# Side-chain substitutions in an antibody Fv directed at a CBS domain-containing protein

A surface that mixes acidic loops, exposed arginines and nonpolar patches requires a binder to complement opposite charges while also burying hydrophobic groups. Such a site, on a CBS domain-containing protein from Actinomycetota, was approached here with an antibody Fv. All structures and effects on binding were computed by a predictive model, and none was measured.

Target sequence: MQVRNGMSSVVLTVGPDHTLRDAARQMTNRRVGAAVVLDPDGAGPAIITERDLLLSLAAGEDPDAERVGRHLTSDVVYAAPNWSLEEAAAAMVRGQFRHLIVIDGGSVCGLLSMRDIVRCWTEDGSICDVPEGARFLRTA

Starting Fv, numbered sequentially along each chain: VH: QVQLQESGPGLVAPSQSLSITCTVSGFFVEFYEVNWVRQPPGKGLEWLGMIDFAGDTYYNSALKSRLSISKDNSKSQVFLKMNSLHTDDTARYYCARASHYGMAYWGQGTTVTVSS VL: DIVLTQSPASLSASVGETVTITCRASGNIKYRLAWYQQKQGKSPQLLVYYADVLEDGVPSRFSGSGSGTQYSLKINSLQPDDFGSYYCQHLYKQTSTFGGGTKLEIK

The two are predicted to dock like this:
Amino acid sequence: MQVRNGMSSVVLTVGPDHTLRDAARQMTNRRVGAAVVLDPDGAGPAIITERDLLLSLAAGEDPDAERVGRHLTSDVVYAAPNWSLEEAAAAMVRGQFRHLIVIDGGSVCGLLSMRDIVRCWTEDGSICDVPEGARFLRTA
Amino acid sequence: QVQLQESGPGLVAPSQSLSITCTVSGFFVEFYEVNWVRQPPGKGLEWLGMIDFAGDTYYNSALKSRLSISKDNSKSQVFLKMNSLHTDDTARYYCARASHYGMAYWGQGTTVTVSS
Amino acid sequence: DIVLTQSPASLSASVGETVTITCRASGNIKYRLAWYQQKQGKSPQLLVYYADVLEDGVPSRFSGSGSGTQYSLKINSLQPDDFGSYYCQHLYKQTSTFGGGTKLEIK
């Protein structure tokens, strides 16, 4: 199975200048745990997750004053759509992250979550495995 | 472990061209923005330009006519070329990976001296 | 291009003092500002990004602030390791510039 088989190709996007309340509202309305952050005025694609929102809430911050750009997930991992789904799952477990941004031809084309992998696995009956010779991430 | 390493010619004559290679490891260059920065001896940092994950390039407007940035994703390399060198181009040249409104990972830099 | 005017150009201070370095942008950069420390002979190190977010591993005595065109880096209770050069950088839109730098020296 490939990343494209499990990824969500209709991705919730927000800007870095949106408030955390707006991001939370949109994620709730779309029933997603993360949004891709796109900034036409700056850095390449990033992610904000439910965990990032929870950390801000725990710190006592005002969700109407806090901006998405201040709360980006710091260790974003990227993948191509033809990469191995099994290696993606292994990387998430090892690296303790639960989302990756899928990029094709220089554009964001999807978002893959651990939840998406579990859905593919249970519906297909597949067992996650790392095939000999296959790599999720190329070593330099 | 994210690493960047610059490799350049050291000494170059005026009016010649400069080519520097940034070799990276610990990340895939097709997914990140790589920036070039230089620092003349005893002076501040000067942004030269960058190549984004889509391969689009952007340059310091004062130097744009002399600069070219490119990359080879399969070799994990980013390239800087500067034409028509002057002695004022003597500097330490860095490549750095930009991420989320900052550049957290820098190479050690390579010194280029432009002298006859 | 947006120009960053960093001040002061040099600053002398004693261990334990609090100092502030300012960076003024020629246009609104919407928090897209980073601060770097550079020790003699070393590569720059990121301290603060998005105006006020502290990079992992940076001591909490460093803090960034500001909005619009006015930004500051504050260093509380200076330590010997804090002396060196400091630079601001904007990352607004597809181009970037650095401020002129601030050399922080022991008094």
């Amino acid at each position: 199975m490939q990343v494209r088989n499990g990824m969500s190709s209709v991705v919730l996007t927000v800007g870095p200048d949106h408030t955390l309340r707006d991001a939370a509202r949109q994620m709730t309305n779309r029933r997603v745990g993360a949004a891709v952050v796109l900034d036409p005025d700056g850095a390449g694609p990033a992610i904000i997750t439910e965990r990032d929102l929870l950390l801000s809430l725990a710190a006592g911050e005002d969700p109407d004053a806090e901006r998405v750009g201040r709360h980006l997930t710091s260790d974003v991992v990227y993948a191509a759509p033809n990469w191995s789904l099994e290696e993606a799952a292994a990387a998430m477990v090892r690296g303790q992250f639960r989302h990756l941004i899928v990029i094709d031809g220089g554009s964001v084309c999807g978002l893959l979550s651990m939840r998406d992998i579990v859905r593919c696995w249970t519906e297909d009956g597949s067992i996650c495995d790392v095939p000999e010779g296959a790599r999720f991430l190329r070593t330099a | 472990q994210v690493q960047l390493q610059e490799s350049g010619p050291g000494l170059v004559a005026p009016s010649q061209s400069l080519s520097i290679t940034c070799t990276v490891s610990g990340f895939f260059v097709e997914f990140y923005e790589v920036n070039w920065v230089r620092q003349p001896p005893g002076k501040g940092l000067e942004w030269l330009g960058m190549i984004d994950f889509a391969g689009d390039t952007y340059y310091n407007s004062a130097l744009k006519s002399r600069l070219s940035i490119s990359k080879d994703n399969s070799k994990s390399q980013v390239f800087l070329k500067m034409n028509s060198l002057h002695t004022d181009d003597t500097a330490r040249y860095y490549c750095a990976r930009a991420s989320h409104y900052g550049m957290a990972y820098w190479g050690q830099g390579t010194t280029v001296t432009v002298s006859s | 291009d947006i120009v960053l005017t960093q001040s002061p150009a040099s600053l002398s201070a004693s261990v334990g003092e609090t100092v502030t370095i300012t960076c003024r942008a020629s246009g609104n950069i919407k928090y897209r500002l980073a601060w770097y420390q550079q020790k003699q002979g070393k590569s720059p190190q990121l301290l603060v990004y998005y105006a006020d977010v502290l990079e992992d591993g940076v001591p909490s005595r460093f803090s960034g602030s500001g909005s619009g065109t006015q930004y500051s880096l504050k260093i509380n209770s200076l330590q010997p390791d804090d002396f060196g050069s400091y630079y601001c950088q904007h990352l607004y839109k597809q181009t970037s510039t650095f401020g002129g730098g601030t050399k922080l020296e022991i008094k």

Each design was compared with the parent sequence, the best obtained up to that point.

## 1. Heavy-chain F31→W/E33→L, light-chain Y50→S

These substitutions gave a large predicted loss, and the complex could not be modelled reliably. Heavy-chain F31 had rested against target Y78, A79, A80, W83 and I103, while E33 had hydrogen-bonded to the target G44 backbone. Light-chain Y50 had engaged target P16, D17, G69 and R70, a span that serine probably could not cover. The individual effects remained unresolved.

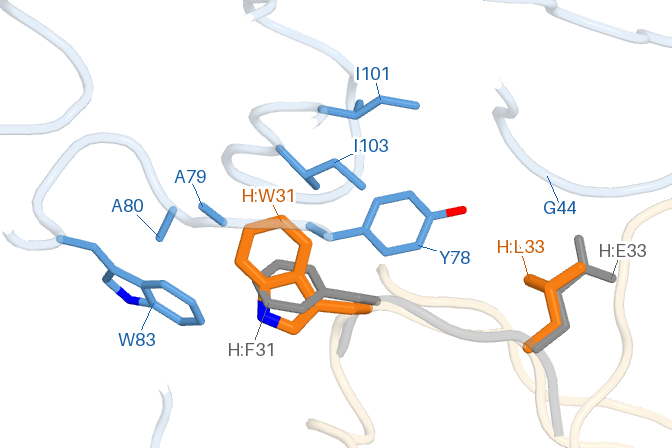
Heavy-chain F31→W/E33→L overlaid on the parent pose near target G44, Y78 and W83, with old side chains gray, new ones orange and target residues blue. Throughout, dashed lines are the polar contacts of just the one model drawn; some don't hold up in repeat predictions, and the text doesn't count them.

## 2. Light-chain K93→Y

K93→Y, in CDR-L3, was predicted to impair binding severely. Tyrosine preserved the backbone hydrogen bond to target D41 but could not replace lysine's salt bridge. The bridges from light-chain K30 to target D41 and from R32 to target D17 also disappeared, apparently outweighing new heavy-chain contacts.

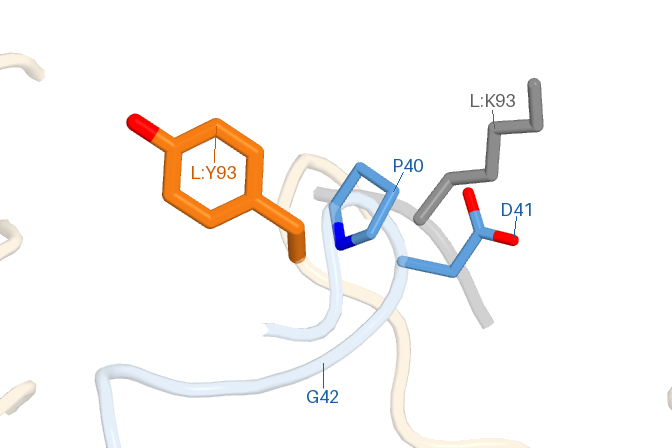
Light-chain K93→Y beside target P40, D41 and G42, with the old binder overlaid on the new pose.

## 3. Light-chain R32→H

With R32→H in CDR-L1, the predicted effect was strongly negative, and no dependable binding geometry emerged. Arginine had formed salt bridges with target D17 and D39. Histidine, shorter and mostly neutral, presumably could not link these carboxylates.

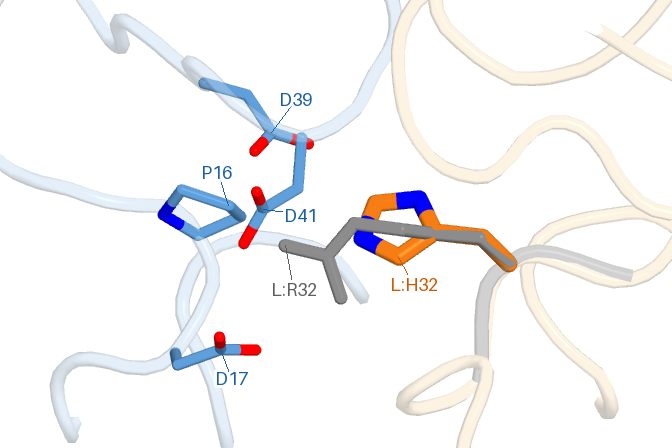
Light-chain R32→H overlaid on the parent pose near target D17, D39 and D41.

## 4. Heavy-chain F28→V

F28→V came out ahead in the prediction and entered the parent sequence. Both side chains at this CDR-H1 position lay against target W83, so the contacts did not explain the gain, although a compact nonpolar group evidently sufficed.

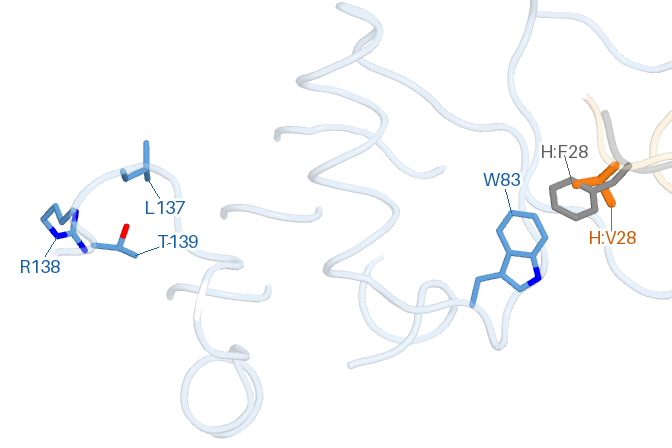
Heavy-chain F28→V beside target W83 and L137.

## 5. Light-chain Y31→N

The modelled interface deteriorated with Y31→N in CDR-L1. Tyrosine had lain against target R67, whereas asparagine made no persistent contact, and neighbouring light-chain R32 lost its contact with target D41. The broad aromatic ring probably offered arginine a surface that a small amide could not.

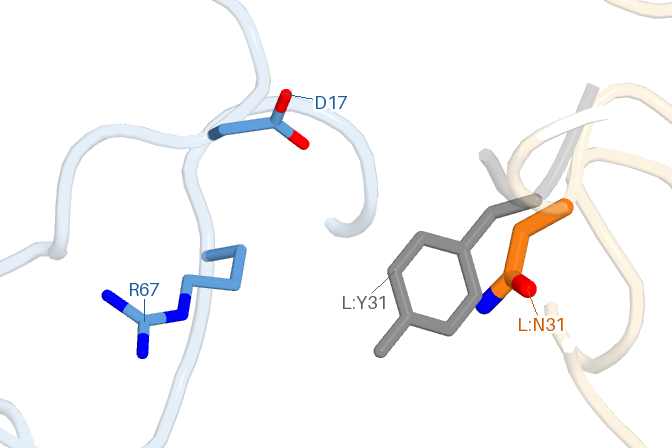
Light-chain Y31→N near target D17 and R67.

## 6. Heavy-chain V34→I/F53→L/H100→K

This combination produced a predicted gain and became the parent sequence. In CDR-H3, K100 kept histidine's contact with target L72, gave up those with P45, A46 and V76, and hydrogen-bonded to the S74 backbone. In CDR-H2, L53 retained target P45 and G106 and added the nonpolar I103. Position 34 made no steady contact with either side chain, and heavy-chain Y32 lost its hydrogen bond to target V76. No single substitution could be credited.

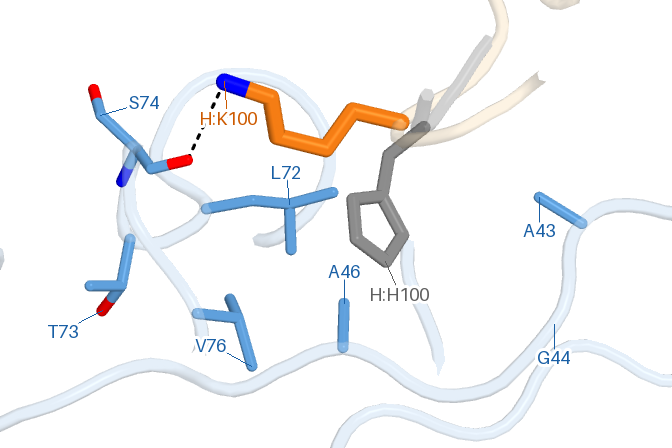
Heavy-chain H100→K among target A46, L72, S74 and V76.

## 7. Heavy-chain L53→F, light-chain Y31→R/S96→T

The design fell far behind in the prediction. The Fv shifted, bringing heavy-chain F53 onto target Y78 and W83 and displacing F31 from target Y78. Light-chain R31 approached the like-charged target R70, while position 96 stayed out of contact. Because F53 had been compatible with the original pose, repulsion at R31 was the more plausible cause.

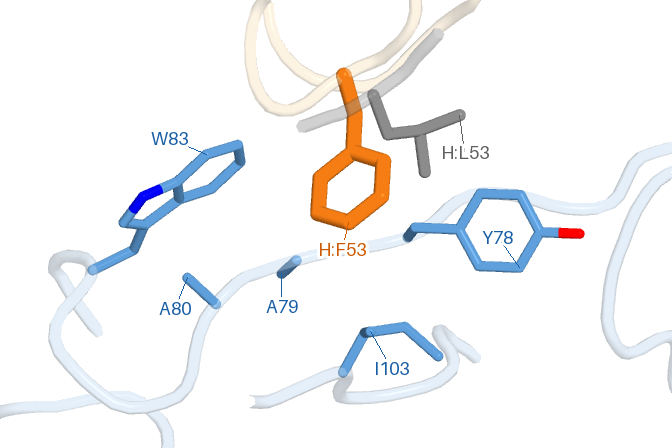
Heavy-chain L53→F near target Y78, W83 and I103, with the old binder overlaid on the new pose.

## 8. Heavy-chain Y101→R, light-chain Y50→V/V53→R

A large predicted loss followed these substitutions, with no trustworthy placement of the Fv. Heavy-chain Y101 had hydrogen-bonded to target D39 and touched P16, A43 and L72. Light-chain Y50 and V53 had both adjoined target R70, so the design probably removed useful aromatic surface while placing positive charge beside an arginine.

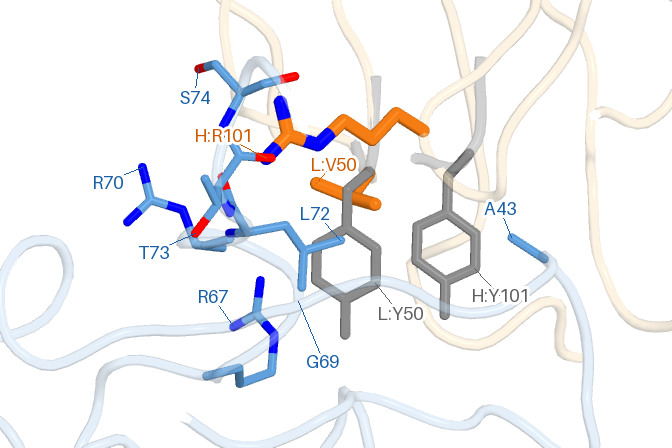
Heavy-chain Y101→R and light-chain Y50→V overlaid on the parent pose near target A43, R70 and L72.

## 9. Light-chain Y31→K

For Y31→K, the predicted effect was strongly negative. As with asparagine, the contact with target R67 vanished, as did that between light-chain R32 and target D41. The greater penalty suggested that a cation was additionally disfavoured near target R67 and R70.

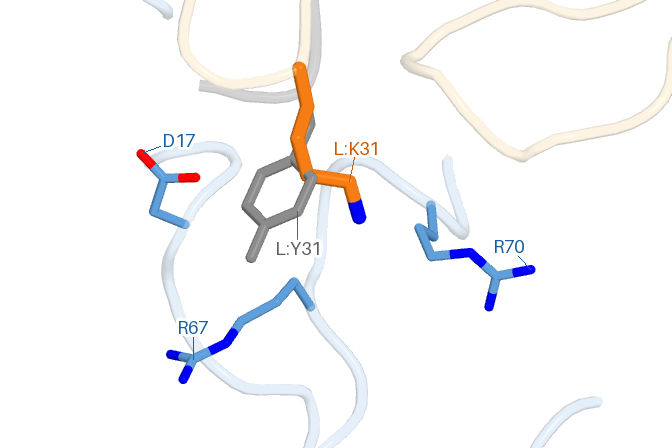
Light-chain Y31→K near target D17, R67 and R70.

## 10. Heavy-chain Y32→G, light-chain K30→N/Y92→E

The modelled interface deteriorated sharply with these substitutions. Heavy-chain G32 only grazed target Y78, against which tyrosine had rested, and the Fv moved. Light-chain N30 lost the salt bridge to target D41, and E92 scarcely reached that aspartate, which Y92 had contacted. Lost aromatic surface and a more negative light chain may both have contributed.

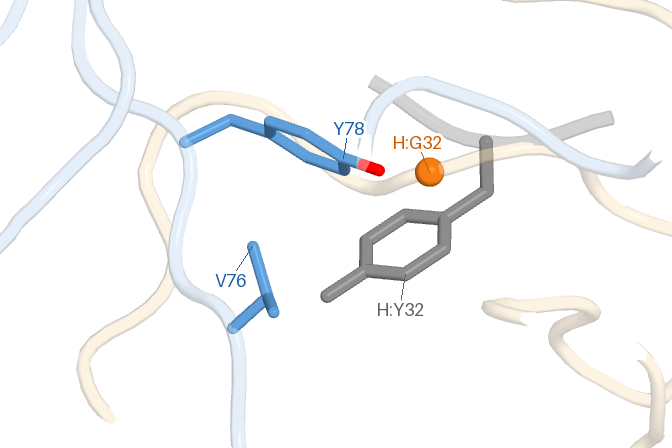
Heavy-chain Y32→G beside target V76 and Y78.

## 11. Light-chain K30→H

K30→H, in CDR-L1, brought a large predicted loss. The salt bridge to target D41 gave way to a marginal contact with target D17, suggesting that this position needed a long, reliably cationic side chain.

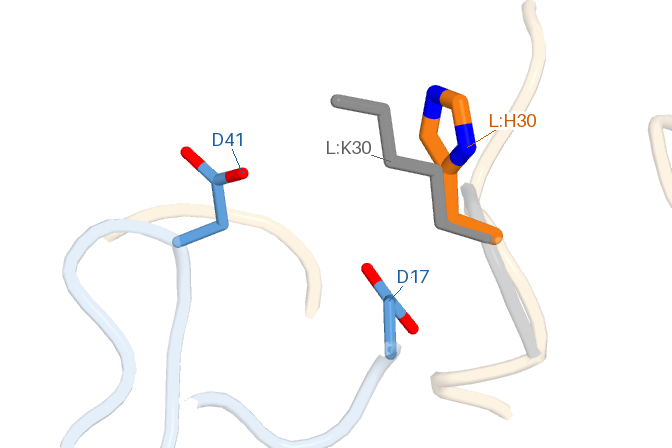
Light-chain K30→H near target D17 and D41.

## 12. Heavy-chain E33→F, light-chain K30→R/T95→G

Together these substitutions were predicted to improve binding, and all were carried forward. Heavy-chain F33 lay against target A43 and G44, exchanging a backbone hydrogen bond for nonpolar contact and removing a carboxylate near an acidic loop. Light-chain R30 formed its salt bridge with target D17 instead of D41, while position 95 remained out of contact.

Heavy-chain K100 also gained a backbone hydrogen bond to target A43. The net gain, not attributable to any one substitution, came despite light-chain K93 loosening its hold on target D41 and light-chain D56 nearing the like-charged target D75.

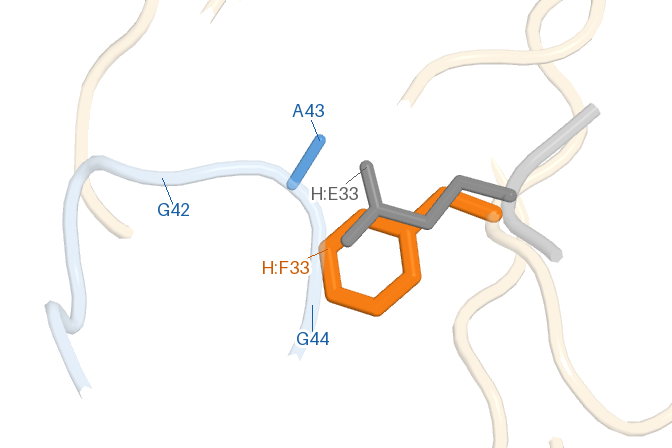
Heavy-chain E33→F beside target G42, A43 and G44.

## 13. Heavy-chain V28→L/L53→W/K100→Y

This design came out far behind in the prediction. L28 still touched target W83, and W53 added contact with target G44 and a hydrogen bond to the G106 backbone. Y100 spread across target D39, G44, P45 and A46 but lost lysine's hydrogen bonds to A43 and S74. Those bonds or the charge may have mattered, but the contacts alone did not explain so large a loss.

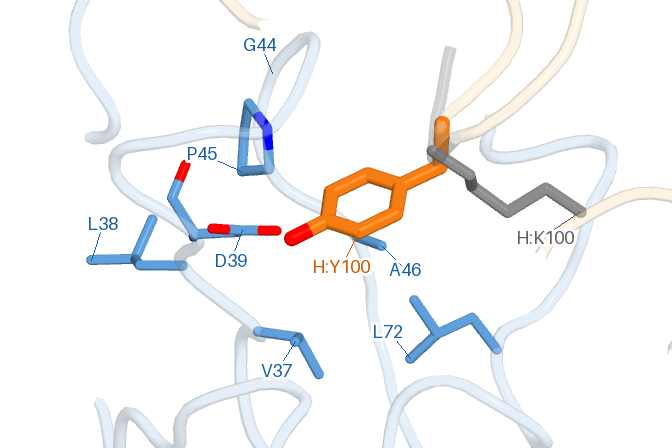
Heavy-chain K100→Y among target D39, P45, A46 and L72.

## 14. Heavy-chain Y32→I/Y101→E, light-chain Y50→Q

Replacing these tyrosines was predicted to impair binding greatly and left the pose uncertain. Heavy-chain Y32 had contacted target Y78, while heavy-chain Y101 and light-chain Y50 had hydrogen-bonded to target D39 and D17, respectively. Beyond the loss of the rings, glutamate at 101 would probably have repelled target D39.

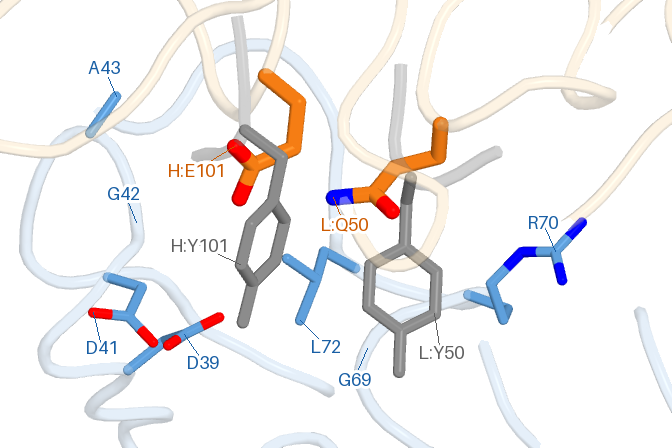
Heavy-chain Y101→E and light-chain Y50→Q overlaid on the parent pose near target D39, R70 and L72.

## 15. Heavy-chain F33→L/L53→Y, light-chain L91→A

The predicted effect of this combination was negative. Heavy-chain L33 kept target A43 but lost G44, whereas Y53 reproduced leucine's contacts. Light-chain position 91 only brushed target D41 with either residue. Reduced coverage of the target loop offered a possible, unisolated explanation.

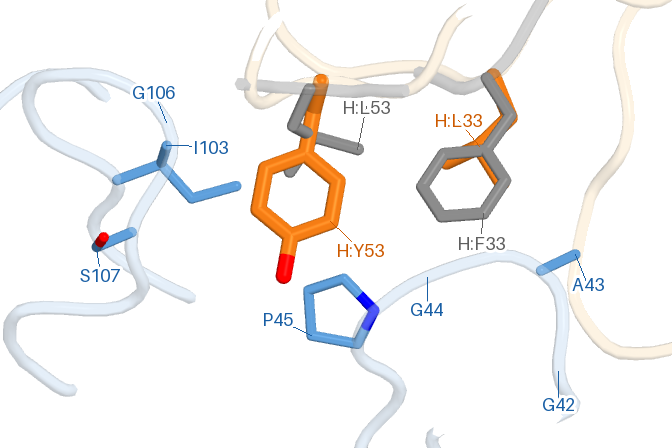
Heavy-chain F33→L/L53→Y near target A43, G44, P45 and I103.

## 16. Heavy-chain Y32→V/L53→D/S99→G

These substitutions led to a large predicted loss, without a credible model of the complex. Y32 had rested on target Y78, L53 on target P45, I103 and G106, and S99 had hardly reached target A43. Aspartate would probably have been costly to bury in that nonpolar patch, and glycine may have loosened CDR-H3.

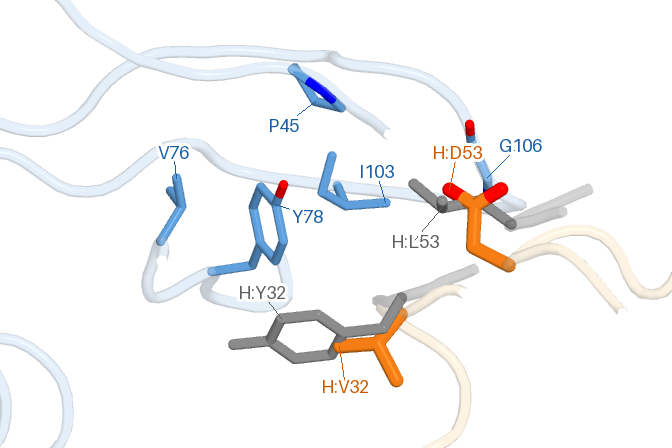
Heavy-chain Y32→V/L53→D overlaid on the parent pose near target P45, Y78 and I103.

## Requirements of the site

Design 12 was the best overall, with a confidently modelled interface and a large predicted gain over the starting Fv. It carried heavy-chain F28→V/E33→F/V34→I/F53→L/H100→K and light-chain K30→R/T95→G.

Final Fv: VH: QVQLQESGPGLVAPSQSLSITCTVSGFVVEFYFINWVRQPPGKGLEWLGMIDLAGDTYYNSALKSRLSISKDNSKSQVFLKMNSLHTDDTARYYCARASKYGMAYWGQGTTVTVSS VL: DIVLTQSPASLSASVGETVTITCRASGNIRYRLAWYQQKQGKSPQLLVYYADVLEDGVPSRFSGSGSGTQYSLKINSLQPDDFGSYYCQHLYKQGSTFGGGTKLEIK

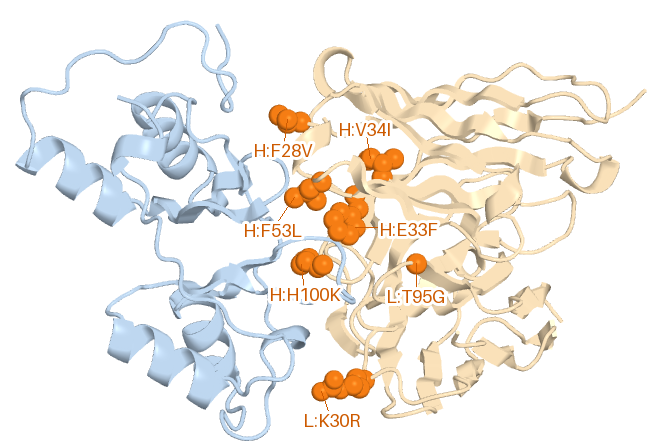
The final complex, with the target pale blue, the binder pale orange and side chains that differ from the start as orange spheres.

The predictions favoured cationic side chains at light-chain 30, 32 and 93, facing the acidic loops around target D17, D39 and D41. Beside target R67 and R70 they favoured light-chain Y31, with Y50, D52 and V53 completing that patch.

On the heavy chain, valine was preferred to phenylalanine at 28, against target W83. The best model also placed aromatic F31 and Y32 around target Y78, F33 over A43 and G44, and L53 on P45 and I103, while K100 bonded to the target backbone and Y101 to D39. These latter preferences rested on combined substitutions and were less certain.

The predictions argued against histidine at light-chain 30 or 32, tyrosine at 93, and a small amide or cation at 31. More tentatively, they disfavoured removing the other interface tyrosines or placing carboxylates against the target's acidic loops or nonpolar patch.